# Side-chain changes in a minibinder against ribosomal protein uS7

The starting design was an 88-residue minibinder that laid its third and fourth helices against the bacterial small ribosomal subunit protein uS7. All structures and shifts in binding described here were computational predictions, and none was checked by experiment.

Target sequence: MPRKGHVRKRDSLLDTRFGNLAVTKFINKVMLDGKKSTAEKIVYEALDKAAEKLGVEPIEVFNKAMENVKPLVEVRSRRVGGATYQVPVEVAPARAQALAIRWIISYSRGKKGMPMNERLSREFIDAYKGEGSSIKKREDTHKMAEANRAFAHYRW

Starting design: PSLKEKILNKAQEVVEILEDEDFSFDKFYEAVTELEELAEESPDEDFANFKQVANAKDEFYKEGRQPTKEQRKVMVAFIKFMREILGR

Here is the predicted structure of the unmutated complex.
């Protein structure tokens, strides 16, 4: 009995509307003070607002915005002996998703003078279009990786 | 000034030293060492990109060499690029 319930309970933690694991992770990252239903309302309202403005389905807004924001490469610190080096590395899919979620939420929270559902809606619209602060962060992340690659290969 | 401002200002000081027609390796070494120390204090790991210049400084020092004019231009370009991105 416990084994069956544990597996089903993990599956039942998916978001109630789309049953989508990435949306669930996004809601959990928005959540404050354990108020999941409040975070769900905020995220669903944001996606609905964005979808209405873009003329597409809410899940399509989420999926495309996430795919557009996900970075391909980043810089990671690596210690070799007593020195720390900045190394460009490819971003694994799970980490790329985590970074995209983090950036969309953090840049949305940085917007002022509006409720969180409106902040997220504006960021989702921009990310869907390949624009906005989250896309800019992705571009800067890629530019930093490229610059470190060129610098590391220069003969000093 | 904030830690971010201190880091970006020290990075600009390094640029000015590298661009000086009367280039001083001793000034360069001291300024880059301070830049590295400031960058290490920051919780923002992106500032660790300035350690690439510290690594180059250490190579020159270890080998008893000074950077050529072209090598100084490469370091300047990198530092200016990082200041632009990290200063946003």

Residues below belong to the binder unless assigned to the target. On helix 3, Gln52 and Asn55 hydrogen-bonded to the backbone of a target strand, Asn49 and Gln52 bonded to target Asn148, and Asp46 paired with target Lys137. Helix 4 set Phe78, Phe81, Met82, Ile85 and Leu86 against the target helix bearing Met144 and Ala147. Ala56, Phe60, Gln71, Val74 and Met75 gathered around the target's terminal Trp156.

## Lysine in place of Asn49, serine in place of Glu59

The Lys49/Ser59 mutant was predicted to bind more weakly than the starting design. Asn49 had bonded to target Asn148, whereas Glu59 had only grazed target Trp156. Losing that bond may have mattered, but the mutant could not be placed reliably.

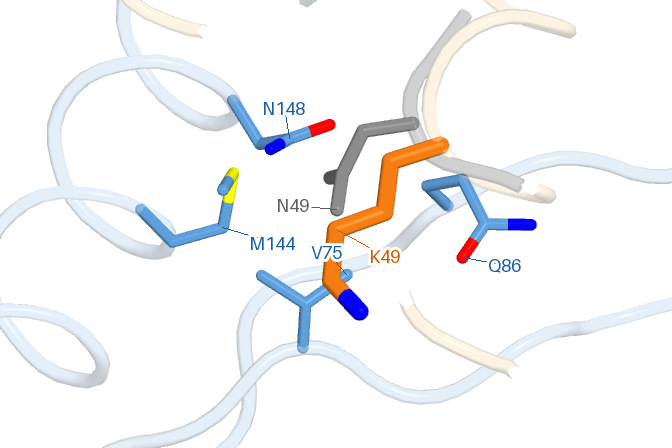
Lysine (orange) in place of Asn49 (gray), with target Gln86, Met144 and Asn148 in blue. These views use one predicted model apiece and draw its polar contacts as dashes; the description keeps to bonds found in a majority of the models.

## Serine in place of Asp46, valine in place of Leu86

Ser46 and Val86 together were predicted to weaken binding. Neither shorter side chain kept a stable contact, so the salt bridge to target Lys137 and both positions' packing against target Met144 disappeared. New contact between Asn49 and that methionine apparently did not compensate.

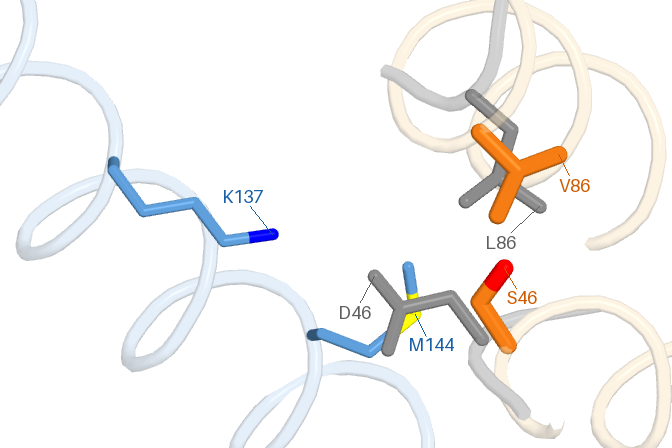
Serine in place of Asp46 and valine in place of Leu86, with target Lys137 and Met144.

## Leucine in place of Ala48

Leucine at position 48 was predicted to be neutral. Alanine had scarcely reached target Gln86, and leucine only brushed target Ser77 and Gln86, probably burying little of its added surface.

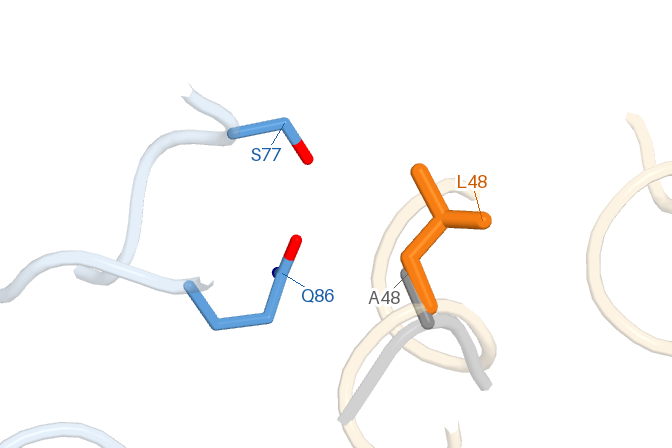
Leucine in place of Ala48, with target Ser77 and Gln86.

## Phenylalanine in place of Ala48

The Phe48 mutant scored level with the starting design, which remained the working design. The ring made the same glancing contacts as leucine, suggesting that this helix 3 position lay at the rim of the interface.

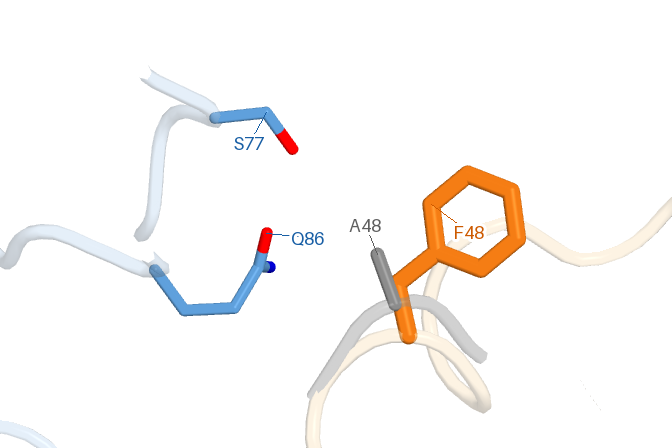
Phenylalanine in place of Ala48, with target Ser77 and Gln86.

## Proline in place of Phe78

Proline at position 78 was predicted to be strongly deleterious. Phe78 had rested against target Ala147, Asn148 and Phe151. No dependable model of the complex emerged, but proline both removed the ring and, lacking a backbone amide hydrogen, may have distorted helix 4.

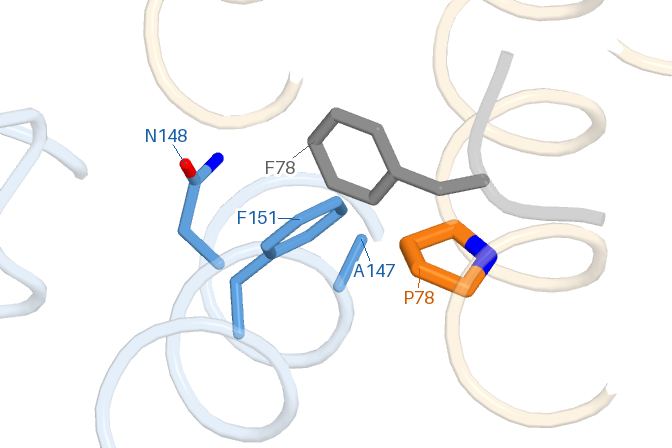
Proline in place of Phe78, with target Ala147, Asn148 and Phe151.

## Aspartate in place of Asn55, tryptophan in place of Phe81

The Asp55/Trp81 mutant was expected to be a much weaker binder, and its placement was uncertain. Asn55 had bonded to the backbone of target Thr84, and Phe81 had covered target Lys143 and Ala147. Aspartate's lack of a side-chain hydrogen-bond donor, tryptophan's bulk, or both could have been responsible.

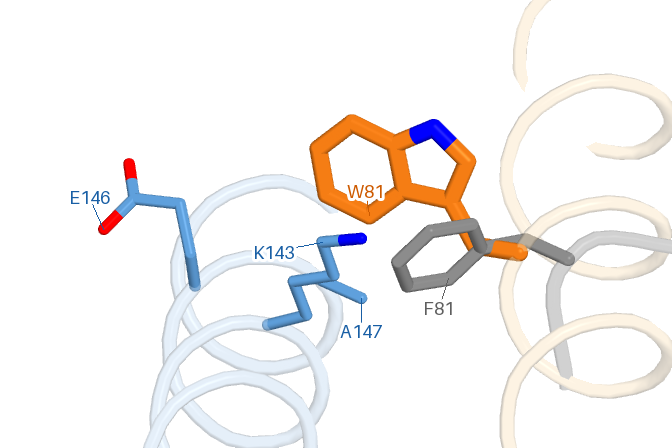
Tryptophan in place of Phe81, with target Lys143, Glu146 and Ala147.

## Arginine in place of Lys51, histidine in place of Phe81

The Arg51/His81 mutant was predicted to bind more tightly and became the working design. Arginine kept lysine's packing against target Thr84 and added a hydrogen bond to target Gln86, while histidine only skimmed target Lys143 and Ala147. The new bond offered a plausible explanation, although the changes were made together.

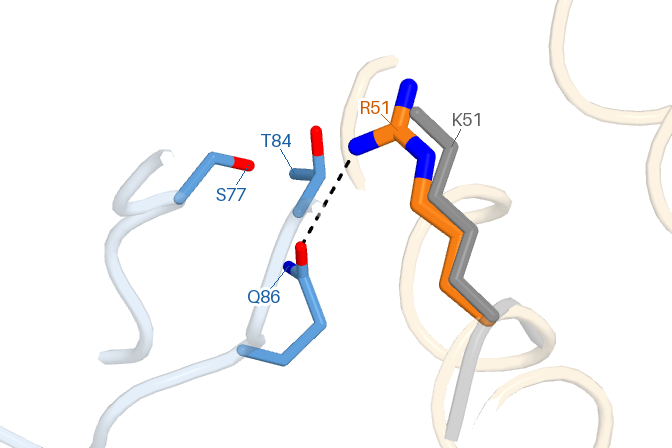
Arginine in place of Lys51, with target Ser77, Thr84 and Gln86.

## Leucine in place of Asn49, serine in place of Asn55

The Leu49/Ser55 mutant scored far below the working design and had no trustworthy bound arrangement. Leucine could not reproduce the hydrogen bond to target Asn148, and serine may have been too short to reach the backbone of target Thr84.

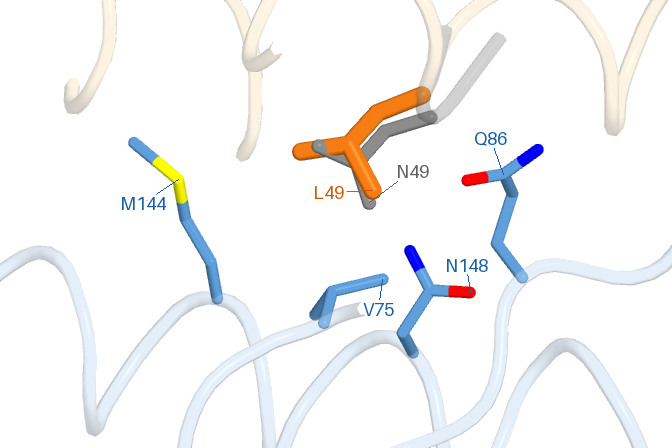
Leucine in place of Asn49, with target Gln86, Met144 and Asn148.

## Histidine in place of Arg65, leucine in place of Met82

His65 with Leu82 was predicted to be neutral and was not retained. Loop position 65 lost its bond to the backbone of target Trp156, while leucine preserved nonpolar contact with target Met144. Other shifts may have balanced out: Arg51 lost its bond to target Gln86, for example, but His81 settled against target Ala147.

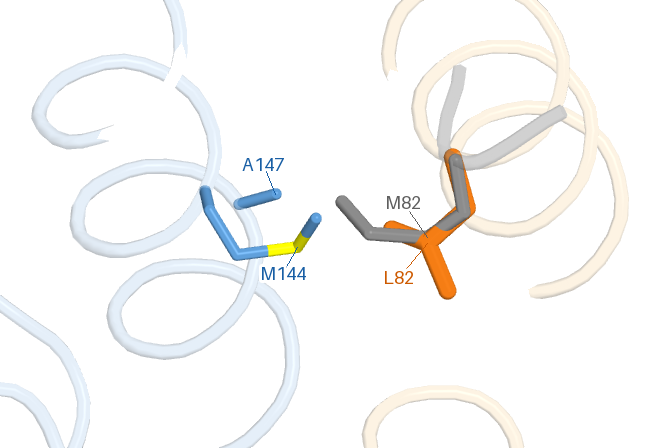
Leucine in place of Met82, with target Met144 and Ala147.

## Tyrosine in place of Met82

Tyrosine at position 82 was predicted to weaken binding. It kept contact with target Met144, bonded to that residue's backbone and reached target Ala147. However, Phe78 lost contact with target Asn148, so the larger ring may have disturbed neighboring packing.

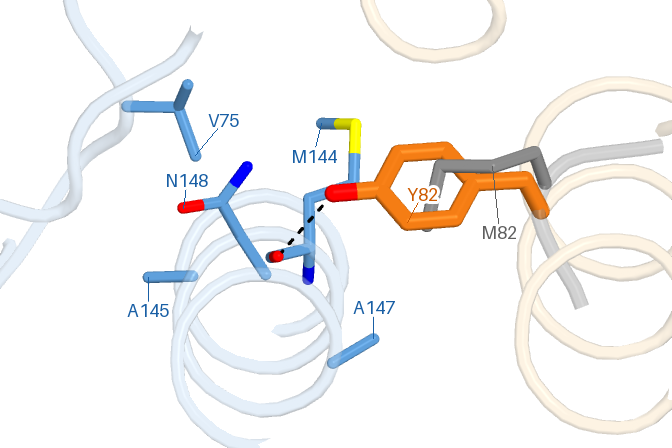
Tyrosine in place of Met82, with target Met144, Ala147 and Asn148.

## Lysine in place of Ala48, phenylalanine in place of His81

The Lys48/Phe81 mutant scored about even with the working design and was set aside. Lysine hardly met target Gln86, phenylalanine regained its packing against target Lys143 and Ala147, and Arg51 added a bond to target Ser77. These richer contacts did not explain the unchanged outcome.

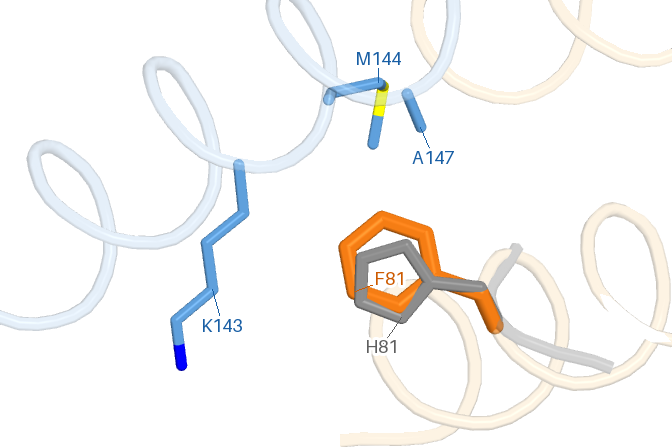
Phenylalanine in place of His81, with target Lys143, Met144 and Ala147.

## Asparagine in place of Gln71, glutamine in place of Phe78

The Asn71/Gln78 mutant was predicted to bind far more weakly and could not be positioned with confidence. Gln71 had lain against target Tyr154 and Trp156. Shortening it may have contributed, as may putting a polar amide where Phe78 had met nonpolar target Ala147 and Phe151.

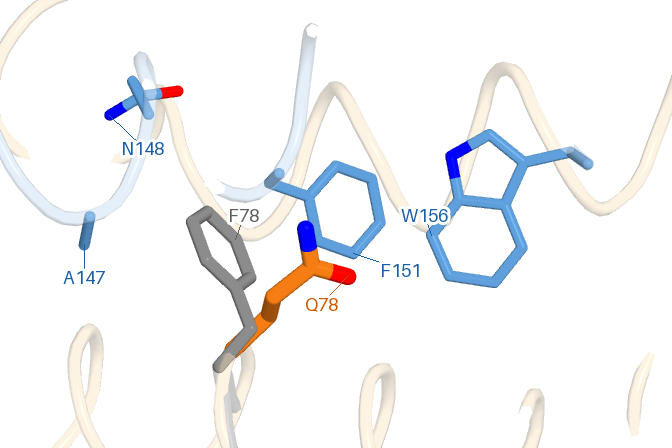
Glutamine in place of Phe78, overlaid on the earlier design's pose, with target Ala147, Asn148, Phe151 and Trp156.

## Lysine in place of Ala56

Lysine at position 56 was predicted to strengthen binding greatly and entered the working design. Alanine had contacted only target Trp156, whereas lysine also reached target Phe151. Its long aliphatic stem and positive tip probably suited these aromatic rings. Nearby, Gln71 exchanged packing against target Tyr154 for a bond to the backbone of target Trp156.

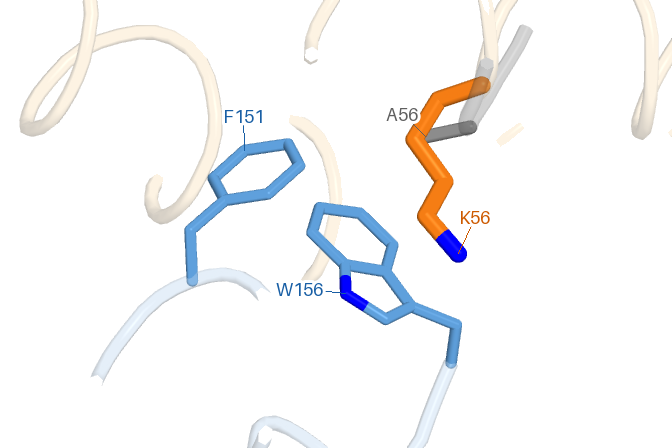
Lysine in place of Ala56, with target Phe151 and Trp156.

## Threonine in place of Ala48, serine in place of Phe78

Thr48 with Ser78 was predicted to be strongly deleterious, and no reliable complex was obtained. Because position 48 had tolerated varied side chains, the likelier cause was loss of the ring spanning target Ala147, Asn148 and Phe151, though serine was not tested alone.

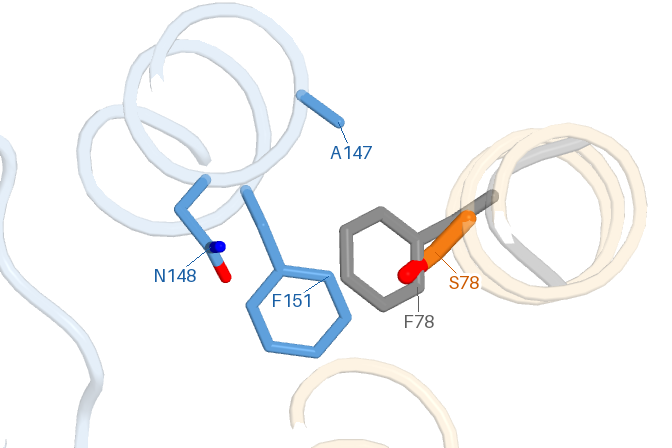
Serine in place of Phe78, with target Ala147, Asn148 and Phe151.

## Leucine in place of Met75

Leucine at position 75 was predicted to be neutral and was not kept. Like methionine, it sat against target Phe151 and Trp156, suggesting that either medium-sized hydrophobic side chain could fill this helix 4 site.

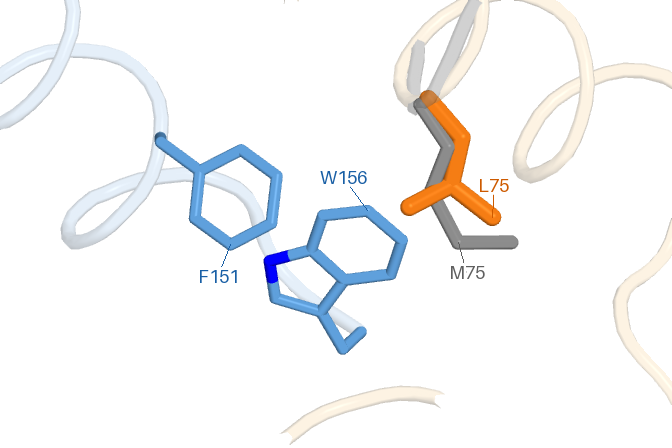
Leucine in place of Met75, with target Phe151 and Trp156.

## Tyrosine in place of Asp46

The Tyr46 mutant was expected to be a much weaker binder. Tyrosine contacted target Lys137 and Met144 and bonded to target Thr141, but the salt bridge vanished, as did the bond from Arg51 to target Gln86. Together with the earlier serine mutant, this suggested that the negative charge mattered.

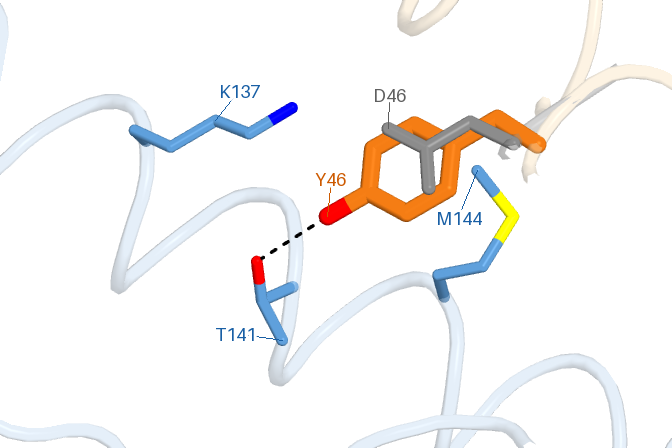
Tyrosine in place of Asp46, with target Lys137, Thr141 and Met144.

## Histidine in place of Asn55, asparagine in place of Arg88

The His55/Asn88 mutant scored level with the working design and was not adopted. Histidine preserved the bond to the backbone of target Thr84 and leaned on target Tyr85. At the binder's terminus, asparagine gave up a salt bridge to target Asp140 but removed a positive charge near target Lys136 and Lys143, effects that may have cancelled.

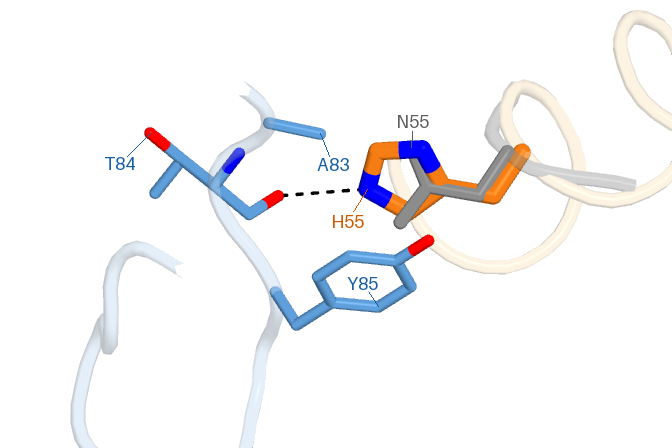
Histidine in place of Asn55, with target Ala83, Thr84 and Tyr85.

## Lysine in place of Ala48, glutamine in place of Arg88

Lys48 with Gln88 was predicted to be beneficial, and both were kept. Lysine only grazed target Gln86, but Arg51 gained a bond to target Ser77. Glutamine shed arginine's salt bridge and its like-charge approaches, leaving faint contact with target Lys136. Reduced repulsion and the added bond may have helped, although each had appeared earlier in a neutral mutant.

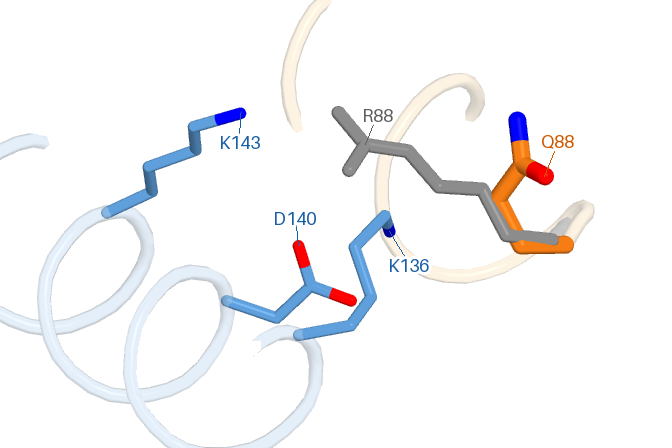
Glutamine in place of Arg88, with target Lys136, Asp140 and Lys143.

## The design with Lys48, Arg51, Lys56, His81 and Gln88

The best design carried these five changes. It was predicted to bind far more tightly than the starting design, through a confidently modelled interface.

Final design: PSLKEKILNKAQEVVEILEDEDFSFDKFYEAVTELEELAEESPDEDFKNFRQVANKKDEFYKEGRQPTKEQRKVMVAFIKHMREILGQ

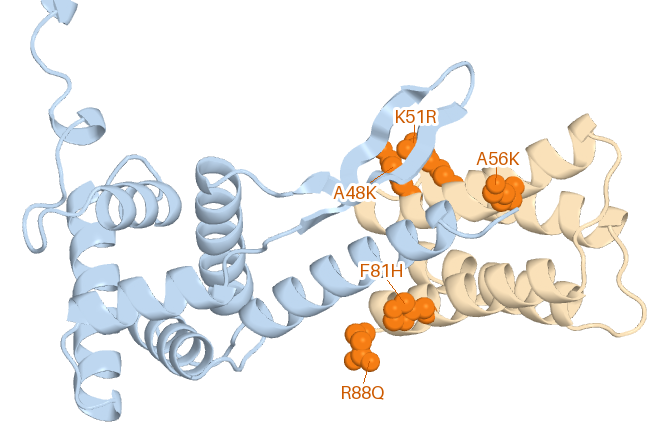
The final complex, with the target pale blue, the binder pale orange and the changed side chains as orange spheres.

The predictions favored a binder that enclosed target Phe151 and Trp156. Lysine at position 56 gave the clearest gain, alongside existing contacts from Phe60, Gln71, Val74 and methionine or leucine at 75. Against the target helix, they favored phenylalanine at 78, methionine or leucine at 82, and aspartate at 46 opposite target Lys137, with Ile85 also covering target Met144.

Along helix 3, the favored side chains formed hydrogen bonds: Asn49 and Gln52 to target Asn148, and Arg51, Gln52 and asparagine or histidine at 55 to the target strands. Position 48 was permissive, 81 accepted histidine or phenylalanine, and 88 accepted a neutral amide. The predictions argued against removing the Phe78 ring or the Asp46 charge, against tyrosine at 82 and, on evidence from paired changes only, against disrupting the bonds at 49 and 55.